The surface in question is one face of a small, mixed helix-and-strand protein, where a helix lies beside strand ends and loops. The binder is a nanobody, a single antibody domain that reaches its target mainly through three loops, CDR1, CDR2 and CDR3. Everything said here about structure and binding is computed, and none of it has been measured.

The target is a DUF7768 domain-containing protein from Bacillota: MKKAYICSPYRAESEKEMKRNLEYARELTRKALEDGMAPVTPHLYMTQCLNEEDPWEREIGLKAGLELLKGCDFLMVGIRYGISEGMNKEIVAAEVVGLDVVNADKLHYKLKDEKLRGSV

The covered helix face includes E85, N88, K89, I91, V92, E95 and V96. Beside it are strand residues V77, D100, V101, V102 and N103, and loop residues I79, I83, L99, K106 and L107. The patch is therefore mostly greasy, with acidic, basic and neutral polar groups around it.

The starting nanobody: EVQLVESGGGLVQPGGSLRLSCAASGYTSSFFTMGWYRQAPGKGREFVAAIARNDTTAYADSVKGRFTISRDNSKNTVYLQMNSLRAEDTAVYYCAARDLDRPPKIYWGQGTQVTVSS

Predicted starting complex, target first:
Amino acid sequence: MKKAYICSPYRAESEKEMKRNLEYARELTRKALEDGMAPVTPHLYMTQCLNEEDPWEREIGLKAGLELLKGCDFLMVGIRYGISEGMNKEIVAAEVVGLDVVNADKLHYKLKDEKLRGSV
Amino acid sequence: EVQLVESGGGLVQPGGSLRLSCAASGYTSSFFTMGWYRQAPGKGREFVAAIARNDTTAYADSVKGRFTISRDNSKNTVYLQMNSLRAEDTAVYYCAARDLDRPPKIYWGQGTQVTVSS
């Protein structure tokens, strides 16, 4: 089973935007699961344990996420809401370790067709 | 049709400097990342440096502090400034660019030879 690091925005100015970003991360995580991958989505849980407004705690979370990224096979990038500073760091880190990088928003997952997935 | 053309390679003494350039043509939007790789004889291709669309950079440990990746305002040309060159930097240097089309593609240049010798 391949491991997919989920790269999407988290930090936002408003609670509404933060909820939007979390829902998007959940959507991408679900897509990886449907594709038979093991998703790694630190910003779904580390942000519940760390204060993102504290620069030191944000640095801890970012460093931990980069370590998890090194253990993955793919970087799955969701750009629907733009590419944040943290996402760009993850993207270049993926290049350093040689991960395959895929655009989740343009990924037509076709096990022959989304409607045909149940028939195979 | 995307083409990447490297230039700036050559023969240089240890401790010397070279600046590589990579010009992209046939491209209608910004690449997601651009970067440099190198391959010495009998070895695999190795990562050197990368630059993201917001100019975030990353380097291989072996070149940190000696090499600098940058690009022009048009985002179509990427540079690698190589300082304090060593014999182990001898390789063919390849420019690479990644788009996030479908399927995702990596484009490779033809390579430019860098030789560091006394």
């Amino acid at each position: 089973m391949k491991k997919a690091y989920i790269c999407s925005p988290y930090r936002a100015e408003s609670e509404k935007e933060m909820k939007r970003n979390l829902e998007y991360a959940r959507e991408l995580t679900r897509k990886a699961l449907e594709d038979g991958m093991a998703p790694v989505t630190p910003h779904l849980y580390m942000t519940q344990c760390l204060n993102e407004e504290d620069p030191w705690e944000r640095e801890i979370g970012l460093k931990a996420g980069l370590e998890l990224l090194k253990g993955c096979d793919f970087l799955m990038v969701g750009i629907r809401y733009g590419i944040s500073e943290g996402m760009n760091k993850e993207i270049v880190a993926a290049e350093v370790v040689g991960l395959d990088v895929v655009n989740a928003d343009k990924l037509h997952y076709k096990l022959k067709d989304e409607k045909l997935r149940g028939s195979v | 049709e995307v083409q990447l053309v490297e230039s700036g390679g050559g023969l240089v003494q240890p401790g010397g400097s070279l600046r590589l350039s990579c010009a992209a043509s046939g491209y209608t939007s910004s690449f997601f990342t651009m970067g440099w790789y190198r391959q010495a004889p009998g070895k695999g291709r190795e990562f050197v440096a990368a630059i993201a669309r917001n100019d975030t950079t990353a380097y291989a440990d072996s070149v940190k502090g000696r090499f600098t990746i940058s690009r022009d305002n048009s985002k179509n040309t990427v540079y690698l400034q190589m300082n304090s060159l060593r014999a182990e930097d001898t390789a063919v240097y390849y420019c690479a660019a990644r788009d996030l089309d479908r399927p995702p593609k990596i484009y490779w240049g033809q390579g430019t030879q860098v030789t560091v010798s006394s």

Residues are numbered straight along each chain.

### R102N in CDR3

What happens when a long, positively charged arginine in CDR3 becomes a short, neutral asparagine? The model finds no reliable placement for the starting design, so the contacts of R102 can't be read.

The predicted effect is strongly positive, and N102 is carried forward. The mutant has a convincing pose, with N102 against the target's K106. Removing a positive charge that would sit near a lysine probably helps.

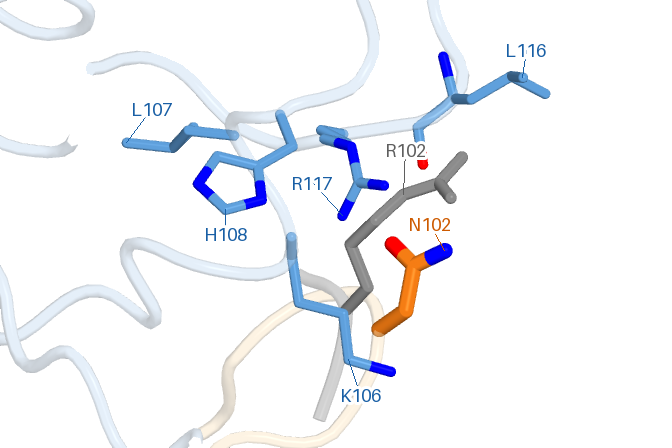
R102N, with the old side chain in gray, the new one in orange and target residues K106, L107, H108, L116 and R117 in blue. Here and below, any dashes link polar atoms that lie close in one sampled model; the description keeps to bonds found in a majority of the models.

### R53W in CDR2 with L100T in CDR3

Can the binder trade R53 for a broad aromatic and L100 for a small polar residue? In the best design so far, R53 rests on the target's I83. L100 packs against N103, and its backbone hydrogen-bonds to N103 as well.

This mutant ranks far worse, and the model no longer places it convincingly. Threonine offers less greasy surface than leucine, which may matter here, but the two changes can't be separated. The best design stays as it was.

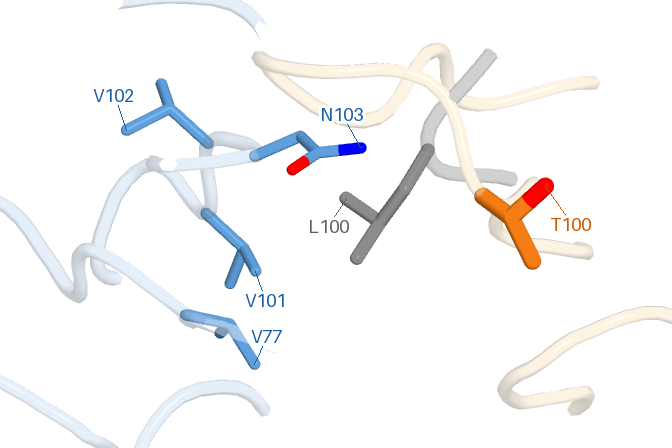
L100T laid onto the earlier design's pose, with target residues V77, V101, V102 and N103.

### R98D in CDR3

Does the charge at position 98 matter? R98 forms a salt bridge with the target's E95 and packs on V101. The change to aspartate reverses its charge.

It is predicted to be severely damaging, and the confident pose disappears. The likely reason is simple: an acidic side chain is repelled by E95, where arginine is attracted. R98 stays.

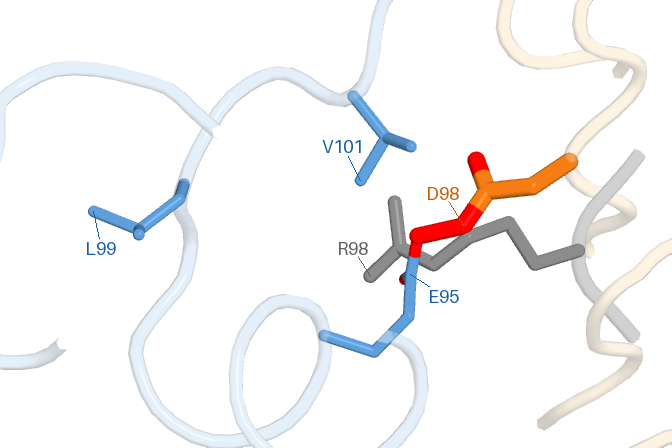
R98D, with target residues E95, L99 and V101.

### A50S in CDR2 with N102L in CDR3

What if A50 gains a hydroxyl while N102 becomes greasy? A50 packs on the target's E95, and N102 lies against K106.

Predicted affinity decreases sharply, with no dependable pose left to inspect. Leucine is a poor chemical partner for a charged lysine, which may contribute, but the serine change came along with it and the blame can't be divided. Neither change is kept.

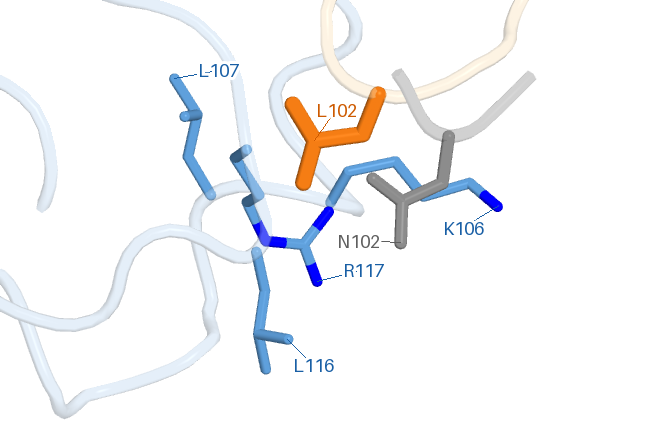
N102L laid onto the earlier design's pose, with target residues K106, L107, L116 and R117.

### A52D in CDR2

Is there room for a charged side chain at position 52? The small A52 packs against N88 on the target's helix, and aspartate is both larger and acidic.

The mutant is predicted to bind far more weakly, and its placement becomes unreliable. A likely explanation is that this close-packed spot suits a small, uncharged side chain. A52 remains in the best design so far.

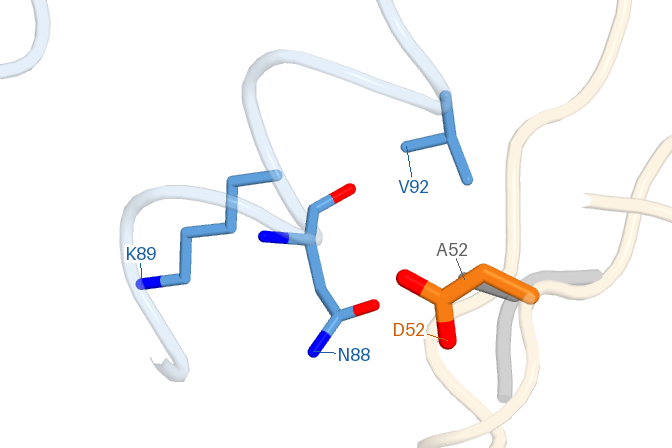
A52D laid onto the earlier design's pose, with target residues N88, K89 and V92.

### T33P in CDR1 with R98T in CDR3

Two binder residues meet the target's E95: can both be replaced at once? T33 hydrogen-bonds to E95 and packs on it, while R98 supplies the salt bridge and also touches V101. The changes are to proline and threonine.

The pair ranks far worse, and the model loses its confident pose. Threonine can't replace arginine's positive charge, a plausible part of the loss, though this mutant doesn't show how much each change costs. Both original residues stay.

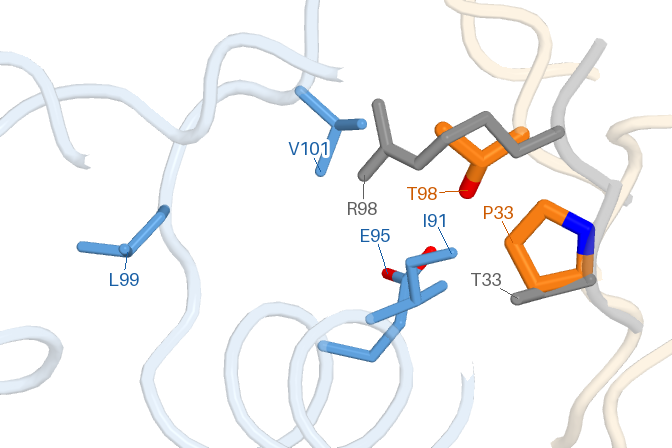
T33P and R98T laid onto the earlier design's pose, with target residues I91, E95, L99 and V101.

### N54H in CDR2 with N102S in CDR3

Could a histidine serve at position 54 while a smaller serine takes over at 102? N54 packs on the target's N88, and N102 on K106.

The predicted effect is negative, though not a collapse. H54 hydrogen-bonds to N88, the backbone of R53 does too, and S102 still packs on K106. The listed contacts therefore don't explain the decline, and the best design is unchanged.

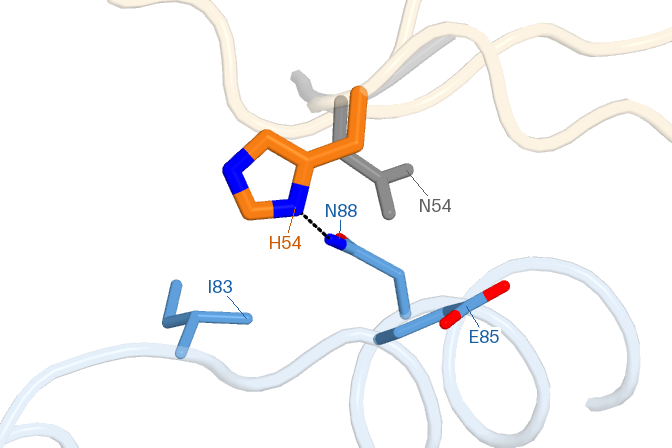
N54H, with target residues I83, E85 and N88.

### N102Q in CDR3

Asparagine and glutamine share the same amide group, so does one extra carbon matter? N102 sits against the target's K106, and this change simply lengthens it.

The mutant ranks worse. Q102 packs on L107 instead of K106, and R53 loses its contact with I83. The added length probably puts the polar end in a less suitable place, so N102 stays.

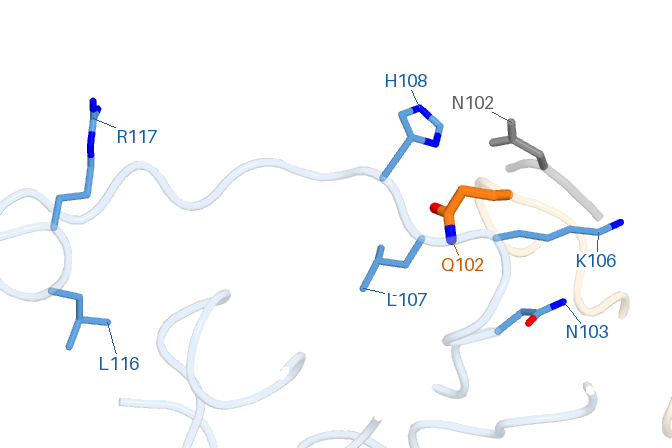
N102Q, with target residues N103, K106, L107, H108, L116 and R117.

### T33F in CDR1

Would a large aromatic do better than T33 against the helix? T33 hydrogen-bonds to the target's E95 and packs on it.

This change alone is predicted to be highly damaging, and no trustworthy pose survives. Phenylalanine is much bulkier and its side chain can't make the hydrogen bond that threonine makes with E95, which likely accounts for the loss. The best design so far keeps T33.

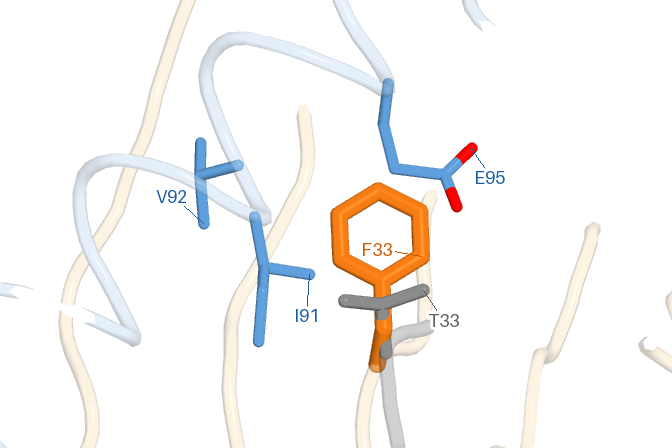
T33F, with target residues I91, V92 and E95.

### N54D in CDR2 with P103N in CDR3

What does an acidic side chain do at position 54, paired with a swap of P103 for asparagine? N54 packs on the target's N88. P103 has no steady contact with the target.

Predicted affinity increases, and both changes are carried forward. D54 still packs on N88 and now hydrogen-bonds to it, while N103 makes no steady contact. The new bond may help, even though R53 loses I83 and N102 loses K106, but the pair was not tested apart.

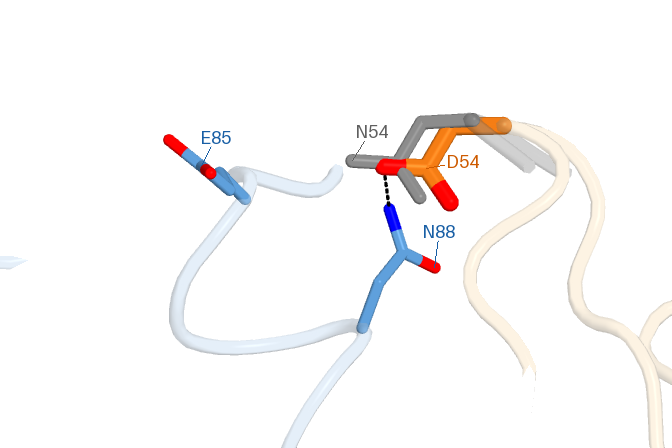
N54D, with target residues E85 and N88.

### L100I and P104G in CDR3

Can CDR3 keep its greasy contact with a differently shaped side chain, and give up a proline nearby? L100 packs on the target's V77, V101, V102 and N103, with a backbone hydrogen bond to N103. P104 has no steady contact.

The combination is predicted to be advantageous, and becomes the best design so far. I100 keeps the backbone bond and packs on I79 and N103, while G104 only grazes V101. Elsewhere, F32 loses I83 and T56 loses V92. Isoleucine preserves the greasy character, but the contacts don't show why the pair improves matters.

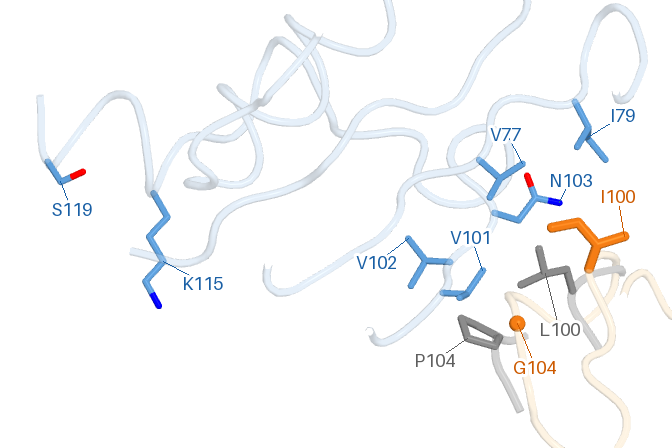
L100I and P104G, with target residues V77, I79, V101, V102, N103, K115 and S119.

### D54Y in CDR2 with N103D in CDR3

What if the acid leaves position 54 and another appears at 103? D54 hydrogen-bonds to the target's N88 and packs on it. N103 lightly touches V101, V102, N103 and L107.

The mutant is predicted to bind more weakly. Y54 moves onto S84 and E85, while D103 gains a hydrogen bond to the backbone of the target's N103. T33 loses its bond to E95 and F32 gives up I91 and V101, although F31, Y37 and R53 pick up contacts. Losing the D54 bond may hurt, but the changes are confounded. Neither is kept.

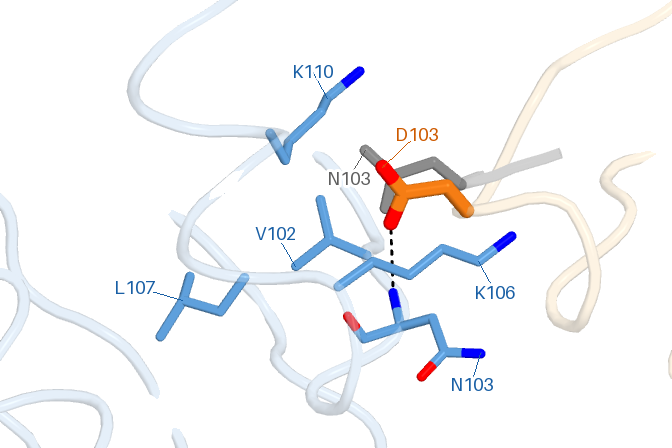
N103D, with target residues V102, N103, K106, L107 and K110.

### Y59E in CDR2

Does it matter if an aromatic outside the contact area becomes acidic? Y59 has no steady contact with the target.

The change is predicted to be tolerated, with the ranking about level. E59 has no steady contact either, so a small effect is unsurprising. The best design so far keeps Y59.

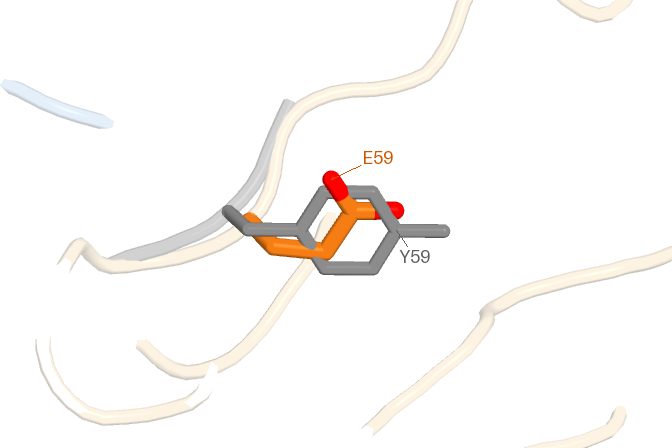
Y59E, with no target residue close enough to be drawn.

### N103Y in CDR3

Can a large aromatic make more of position 103? N103 only brushes the target's V101, V102, N103 and L107.

The result is roughly neutral, so the change is not carried forward. Y103 packs on L107, F32 gains I83 and N103, and R98 adds a hydrogen bond to the backbone of L99. These extra contacts bring no clear predicted gain, and the model offers no obvious reason.

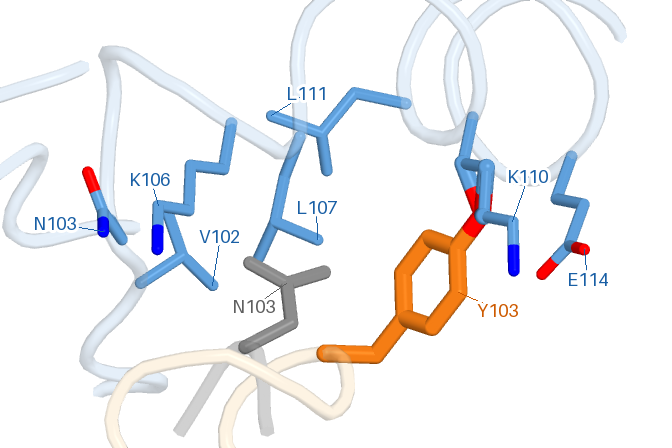
N103Y, with target residues V102, N103, K106, L107, K110, L111 and E114.

### T57F and Y59R in CDR2

Could the edge of CDR2 gain from an aromatic at 57 and a positive charge at 59? T57 lightly touches the target's V92, and Y59 has no steady contact.

Predicted binding is about the same. F57 touches V92 as lightly as threonine did, and R59 still finds no steady partner, which fits the small effect. F32 loses V101. The best design remains in place.

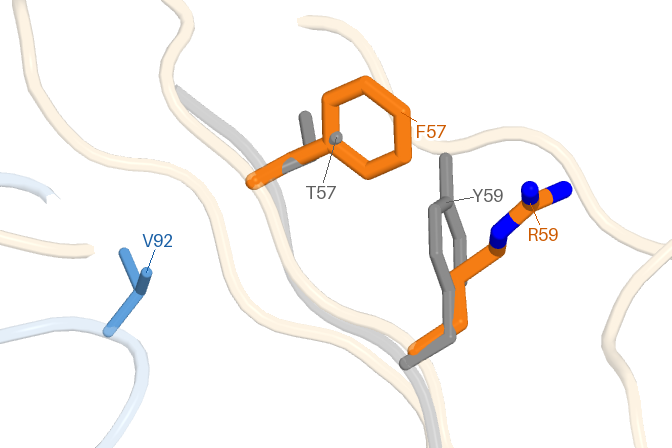
T57F and Y59R, with target residue V92.

### N103G in CDR3

What if position 103 gives up its side chain altogether? N103 makes only light contacts with the target's V101, V102, N103 and L107.

The glycine mutant ranks better and is carried forward. G103 still brushes those residues and also K106. F32 gains I79, I83 and N103, while I100 loses its packing on I79 and N103. Glycine's small size may help the loop settle, but the mixed contact changes don't prove it.

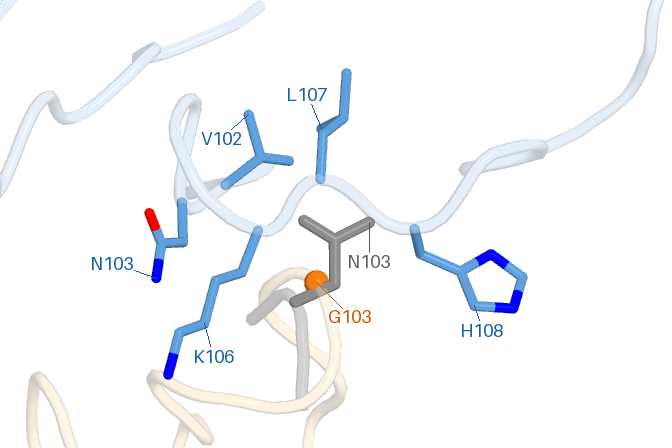
N103G, with target residues V102, N103, K106, L107 and H108.

### D54L in CDR2 with D101Y in CDR3

Can two acids give way to greasier side chains? D54 hydrogen-bonds to the target's N88 and packs on it, while D101 just touches K106.

Predicted affinity decreases greatly. L54 barely meets N88, and although Y101 packs on I79 and I83, F32 loses V77, I79 and V101. Leucine can't replace aspartate's hydrogen bond, a likely part of the cost, but the effect of Y101 isn't isolated. Both acids stay.

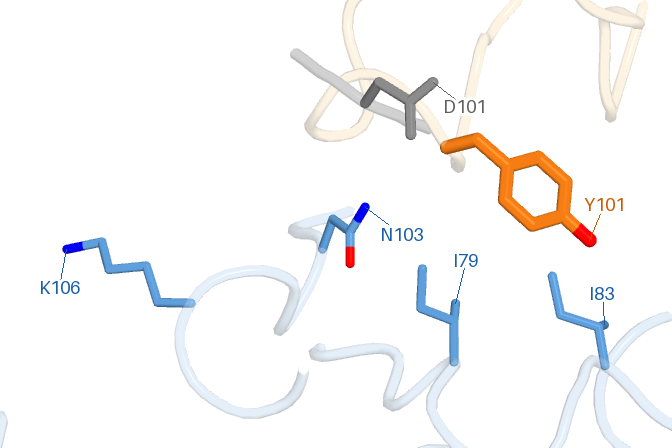
D101Y, with target residues I79, I83, N103 and K106.

### The design that comes out on top

The overall best is the N103G mutant, which differs from the start by N54D, L100I, R102N, P103G and P104G. It ranks far better than the start and has a confident predicted interface.

Its sequence: EVQLVESGGGLVQPGGSLRLSCAASGYTSSFFTMGWYRQAPGKGREFVAAIARDDTTAYADSVKGRFTISRDNSKNTVYLQMNSLRAEDTAVYYCAARDIDNGGKIYWGQGTQVTVSS

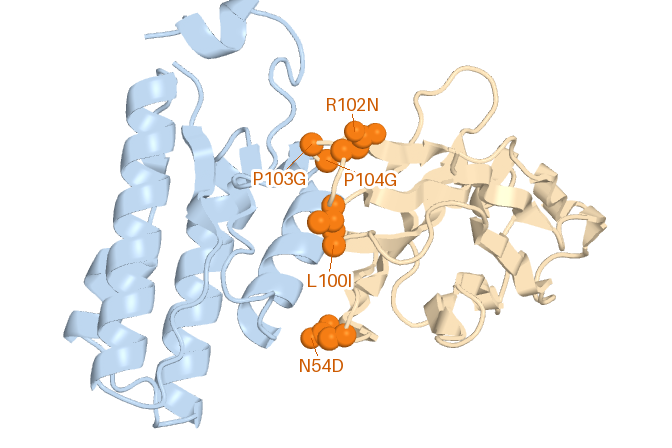
The whole complex, with the target in pale blue, the binder in pale orange and the side chains that differ from the start as orange spheres.

### What this target wants from a binder

The predictions favor a greasy center with well-matched polar contacts around it. F32 is the broad aromatic at that center, covering V77, I79, I83, I91, V101 and V102, although it was never itself changed. Position 100 favors a greasy side chain, with its backbone bonded to N103.

E95 calls for a positive charge at 98, and aspartate there is strongly disfavored. It also favors a small hydrogen-bonding residue at 33, not phenylalanine. Against N88, keep 52 small and uncharged. Aspartate looks suitable at 54, though every test there included a second change.

Near K106, asparagine at 102 is favored over arginine and glutamine. Position 103 favors glycine over asparagine and tolerates tyrosine, while the benefit of glycine at 104 remains tied to L100I. Position 59 tolerates varied chemistry but offers little contact to build on. Above all, avoid placing an acid against E95 or giving up the polar partners of E95 and N88 for extra greasy surface.